The target is an ArnR1-like protein with a winged helix-turn-helix domain, from an unclassified member of Candidatus Bathyarchaeota.

Its sequence is: MRPRRRSRLEILYLILKSCEKGASKTQITYDARINFRISMQYLNLLEERNLVQTQQVGDRSIYKLTEKGSLLLHHLEEAVKLLQADGIPLPGGASTEG

The binder, an antibody Fv, starts as: VH: EVQLVQSGAEVKKPGESLKISCKGSGYTFTKYWIGWVRQMPGKGLEWMGIIFPDDGVTRYSPSFQGQVTISADKSITTAYLQWSSLKASDTAMYYCARAEEEGDPSVLGLWGQGTLVTVSS VL: DIVMTQTPLSSPVTLGQPASISCRSSQSNILINFDGYLSWLQQRPGQPPRLLIYEGSNRASGVPDRFSGSGAGTDFTLKISRVEAEDVGVYYCMQTMKGPFTFGGGTKVEIK

The site consists of helical surfaces and their adjoining loops. Binder residues carry H: or L: for the heavy or light chain, target residues have no prefix, and numbering is sequential along each chain. At the start, the heavy chain gathers around T26, Y30 and F36, while CDR-L1 lies across E10, Y13, V80 and Q84. CDR-H3 and CDR-L3 both reach Y30 and R33. Every structure and binding outcome here is computed, and none has been measured. Each candidate is built from, and compared with, the best design so far, called the reference.

Against the target, L:E55→Q makes for a binder predicted to be about as good as the start. In CDR-L2, glutamate only grazes R4, whereas glutamine rests against it and hydrogen-bonds to the R2 backbone. CDR-H3 also gains contacts with M1 and R4. The target's N-terminus may be too mobile for these to count, and the swap is not kept.

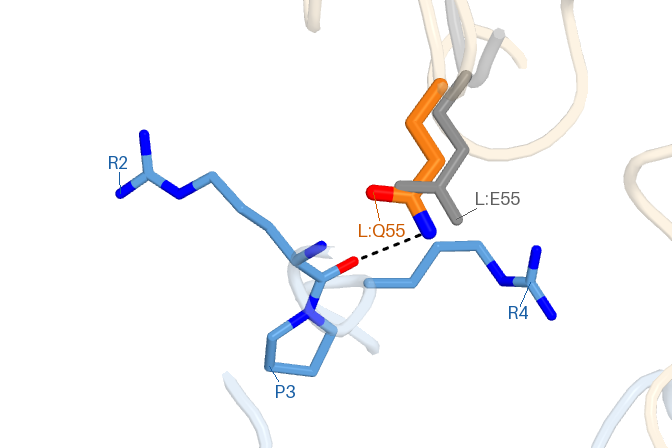
L:E55→Q beside R2, P3 and R4, with the old side chain gray, the new one orange and target residues blue. Each close-up shows one of several predicted models, with close polar atoms joined by dashes; some don't hold up in repeat predictions, and the text doesn't count them.

The L:F101→M variant roughly keeps its predicted affinity. This CDR-L3 phenylalanine lies against Y30 and R33; methionine retains only Y30, while contacts with R4 appear elsewhere. An aromatic ring seems dispensable here, but the reference stays as it is.

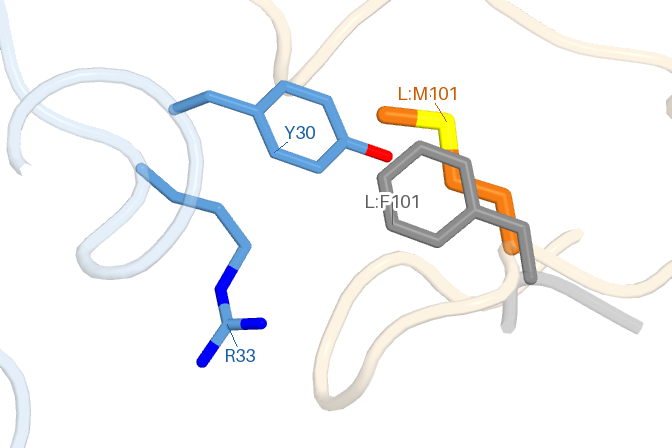
L:F101→M beside Y30 and R33.

The thing to know about L:T96→I is that it leaves the modelled interaction much as it was. This CDR-L3 position makes a backbone hydrogen bond to R33 with either residue, which probably explains the indifference to its side chain. Threonine stays.

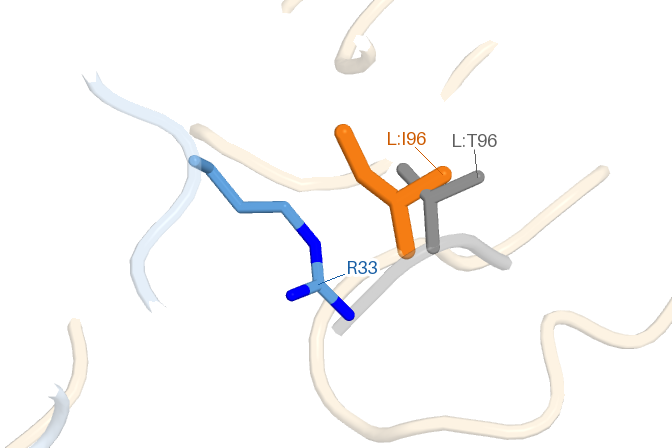
L:T96→I next to R33.

H:F52→Y makes for an essentially unchanged binder in the prediction. Either ring sits against T26 and F36 from CDR-H2, and the added hydroxyl finds no hydrogen-bond partner on the target. Contacts with R4 again appear elsewhere without evident benefit, and the swap is set aside.

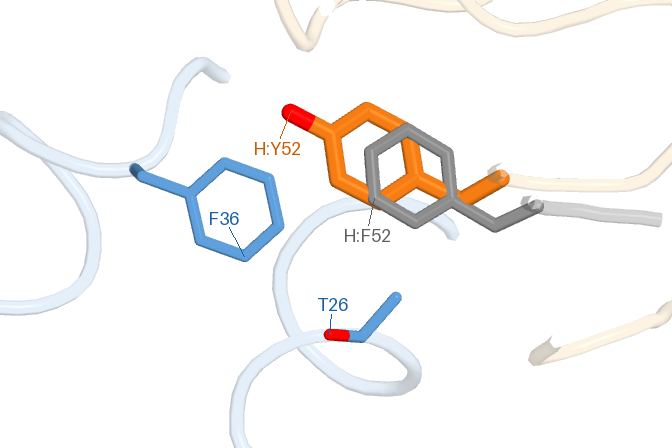
H:F52→Y with T26 and F36.

The H:G103→S variant gains a great deal of predicted affinity. Glycine in CDR-H3 merely brushes T29 and I34, but serine settles against N35 and F36 and hydrogen-bonds to the F36 backbone. Its neighbor H:D104 picks up I34, although L:I32 loses Y13. A small polar side chain can satisfy an exposed backbone group without crowding it, and serine is less flexible than glycine; both may help anchor the loop. This candidate becomes the reference.

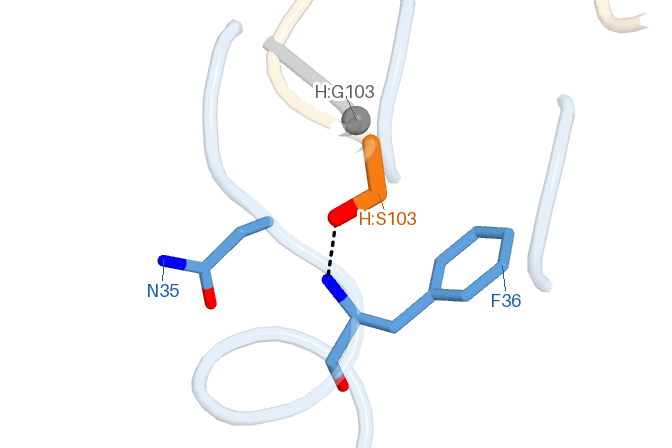
H:G103→S with N35 and F36.

H:D55→L greatly weakens the predicted interaction. The CDR-H2 aspartate touches T26 and hydrogen-bonds to it, a bond that a leucine side chain cannot make. Losing this polar match is a plausible cause, but the variant cannot be placed reliably on the target, so its contacts are unknown. Aspartate is retained.

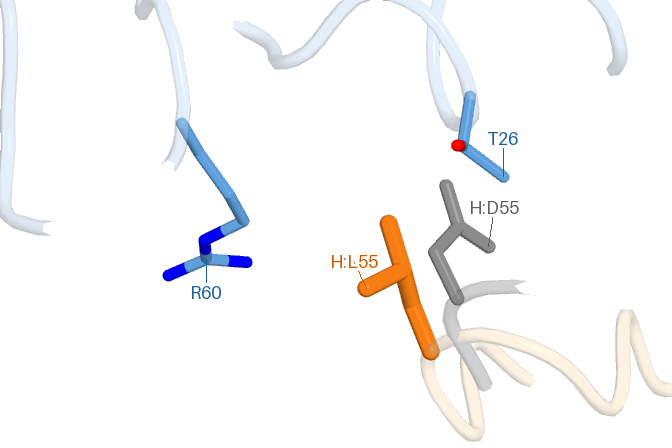
H:D55→L near T26 and R60.

Against the target, H:S106→F is expected to make a far worse binder. This CDR-H3 serine hydrogen-bonds to R4 and leans on R33. Phenylalanine meets Y30 and R33, but the binder shifts: H:S103 loses N35 and its bond to the F36 backbone, and H:D104 loses I34. The bulky ring apparently gains its place by dislodging the rest of the loop, and the swap is dropped.

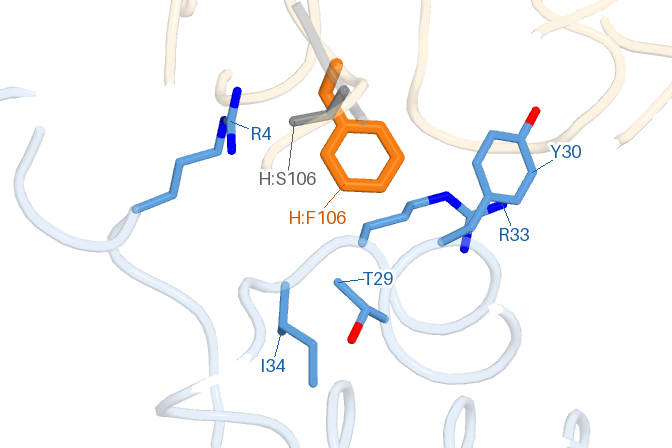
H:S106→F among R4, T29, Y30, R33 and I34.

The L:M97→L variant has about the same computed affinity as the reference. As at the neighboring CDR-L3 position, a backbone hydrogen bond to R33 survives the change of side chain. E10 exchanges a hydrogen bond with L:Y37 for one with L:N33, perhaps an even trade. Methionine stays.

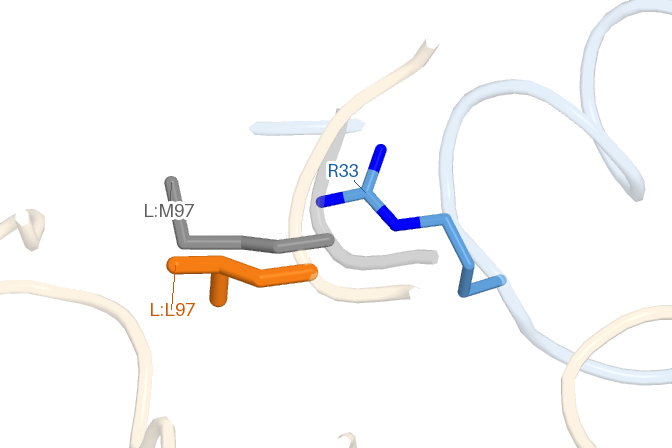
L:M97→L next to R33.

Together, H:D104→S and L:N29→S strengthen the predicted interaction. In CDR-H3, aspartate's salt bridge with R4 and contact with I34 give way to serine's light touch on I34 and N35. In CDR-L1, asparagine skims Y13, V80 and Q84, and serine skims L90. The binder shifts and sheds other contacts, including the L:I30 backbone bond to Q84. These contacts do not explain the gain, and neither swap can be credited alone. Both enter the reference.

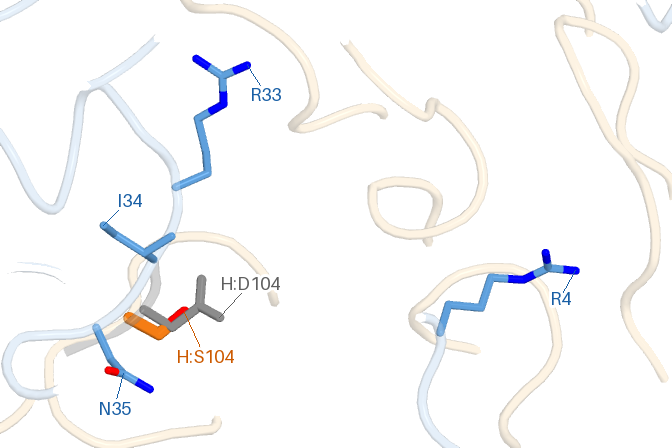
H:D104→S with R4, R33, I34 and N35.

L:F101→E makes for a better binder in the prediction. Where phenylalanine simply rests against Y30 and R33, glutamate keeps contact with Y30, hydrogen-bonds to it and forms a salt bridge with R33. The gain comes despite lost hydrogen bonds from L:Y37 to E10 and from L:M97 to R33. Since methionine made little difference here in an earlier background, the likely benefit lies in matching polarity and charge, more than in removing the ring. Glutamate is carried forward.

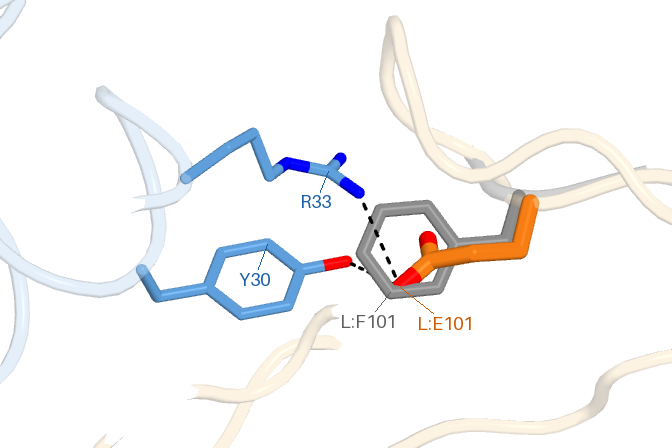
L:F101→E beside Y30 and R33.

The variant with H:S104→A and H:P105→E loses much of its predicted affinity. Alanine meets T29 in place of serine's faint contacts with I34 and N35. Glutamate gives up proline's contact with Y30 and hardly reaches R33 and I34. The H:S103 bond to the F36 backbone also disappears. Proline's rigid ring may hold CDR-H3 in shape, though the paired swaps leave the cause open. Neither is kept.

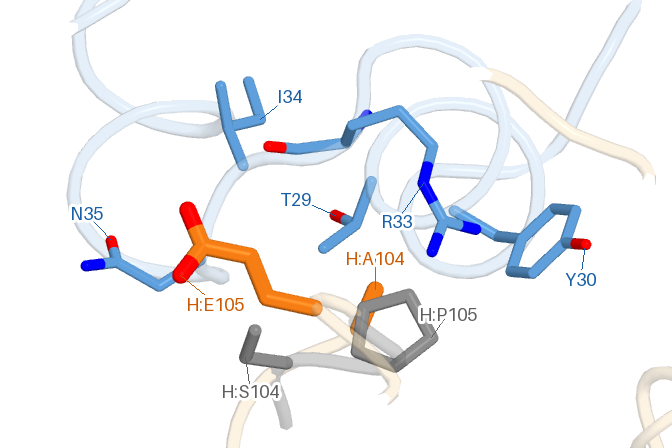
H:S104→A and H:P105→E among T29, Y30, R33, I34 and N35.

The thing to know about L:L31→W is that it leaves the predicted strength of the interaction about the same. Leucine in CDR-L1 already covers E10, Y13 and V80. Tryptophan adds L9, but L:I30 loses L83, so the larger ring seems to redistribute contact without improving it. The reference keeps leucine.

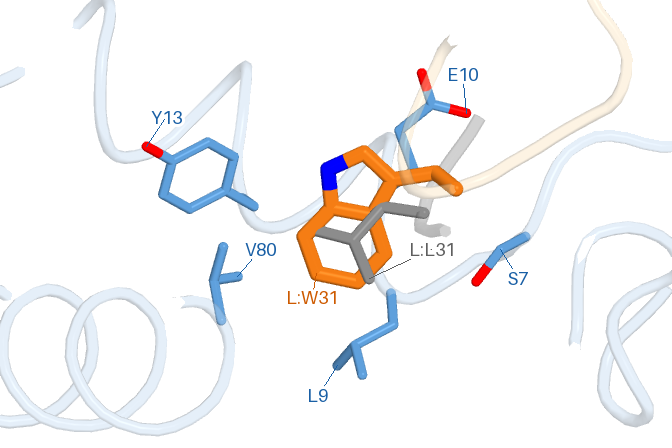
L:L31→W with target residues S7, L9, E10, Y13 and V80.

Against the target, H:R59→M with L:S28→L makes for a binder predicted to be worse. In CDR-H2, methionine preserves arginine's contacts with Q27 and Y30 but cannot form its salt bridge with D31. In CDR-L1, leucine finds I88 where serine only grazed Q84 and L90. Elsewhere, H:V57 loses Q27 and L:L31 loses V80. The missing charge pair is a reasonable suspect, although it is not tested alone, and both swaps are discarded.

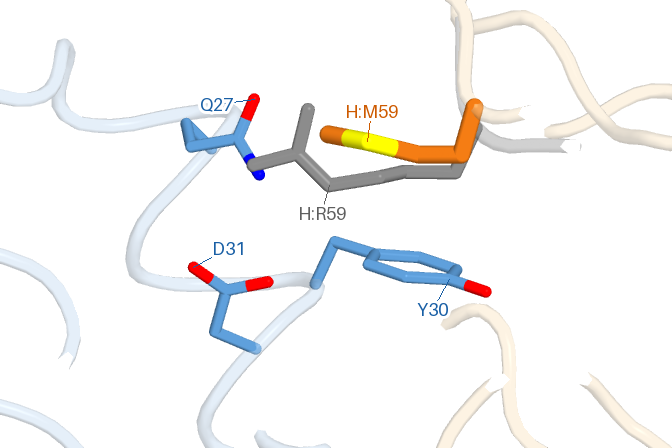
H:R59→M with Q27, Y30 and D31.

The L:S28→Y variant approximately keeps its modelled affinity. Serine's contacts with Q84 and L90 are marginal, and tyrosine finds no lasting partner. The binder shifts, with L:L31 gaining L9 and L:I32 losing R6. This position appears to contribute little, and the reference stands.

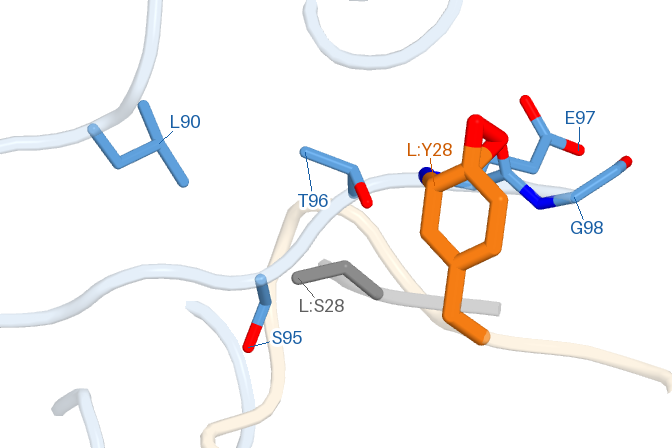
L:S28→Y with target residues L90, S95, T96, E97 and G98.

H:P105→L combined with L:G36→W sharply weakens the computed interaction. Leucine contacts R6 instead of proline's partner Y30. In CDR-L1, tryptophan spreads over R2, R4, R5 and R6, where glycine scarcely reached R5. Despite further light-chain gains, H:W47 loses Y30 and H:S103 loses its bond to the F36 backbone. New contact at the N-terminus seems a poor exchange for these, though either swap could be responsible. Both are left behind.

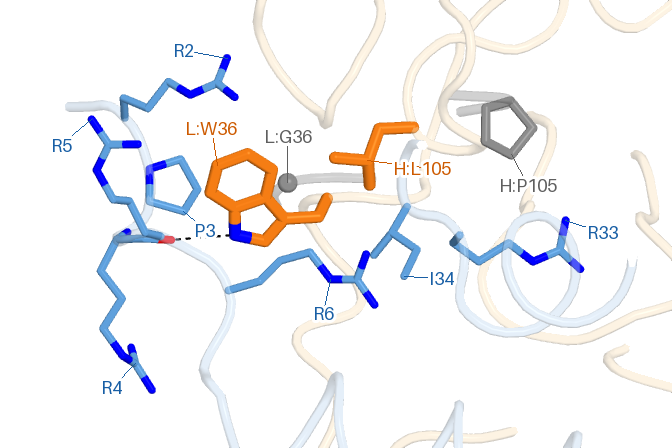
H:P105→L and L:G36→W with R2 through R6, R33 and I34.

L:D35→E makes for a binder of about the same expected strength. The CDR-L1 aspartate has no persistent contact with the target, and the longer glutamate just brushes R2 and R5, while L:L31 gains L9. The same charge on a slightly longer arm probably changes little at this edge, and the swap is not adopted.

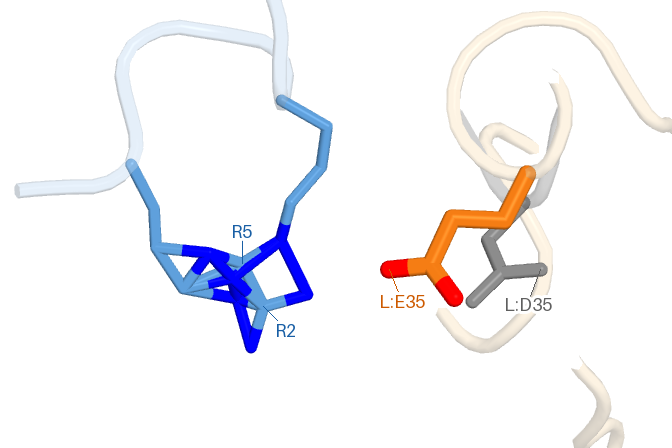
L:D35→E near R2 and R5.

The best design overall carries H:G103→S, H:D104→S, L:N29→S and L:F101→E. It is predicted to bind far better than the start, and its interface is modelled with confidence.

Its sequence is: VH: EVQLVQSGAEVKKPGESLKISCKGSGYTFTKYWIGWVRQMPGKGLEWMGIIFPDDGVTRYSPSFQGQVTISADKSITTAYLQWSSLKASDTAMYYCARAEEESSPSVLGLWGQGTLVTVSS VL: DIVMTQTPLSSPVTLGQPASISCRSSQSSILINFDGYLSWLQQRPGQPPRLLIYEGSNRASGVPDRFSGSGAGTDFTLKISRVEAEDVGVYYCMQTMKGPETFGGGTKVEIK

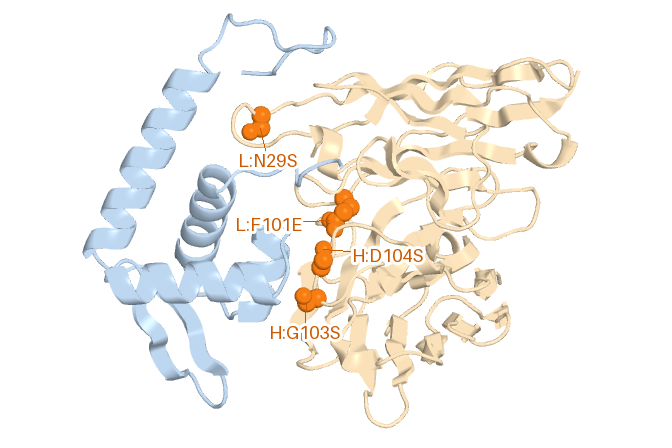
The final complex, with the target pale blue, the binder pale orange and side chains that differ from the start as orange spheres.

The predictions favor a binder that surrounds Y30 with aromatic and aliphatic side chains, here H:W33, H:W47, H:I50 and H:P105, with an aromatic ring at H:52 against T26 and F36. Around these they favor well-matched polar groups: serine at H:103 for the F36 backbone, glutamate at L:101 for Y30 and R33, aspartate at H:55 for T26, and probably arginine at H:59 for D31. Hydrophobic residues at L:30 and L:31 cover the patch around Y13, V80 and L83. Serines at H:104 and L:29 are favored as a pair, for reasons that remain unclear.

The predictions argue against leucine at H:55, a bulky ring at H:106 and, less certainly, replacing H:P105. Every candidate that loses the H:S103 bond to F36 is predicted to bind far worse, while added contact with the target's N-terminus brings no evident gain of its own. Above all, they favor side chains that complement the polar groups from T26 to F36 while leaving CDR-H3 seated against that stretch.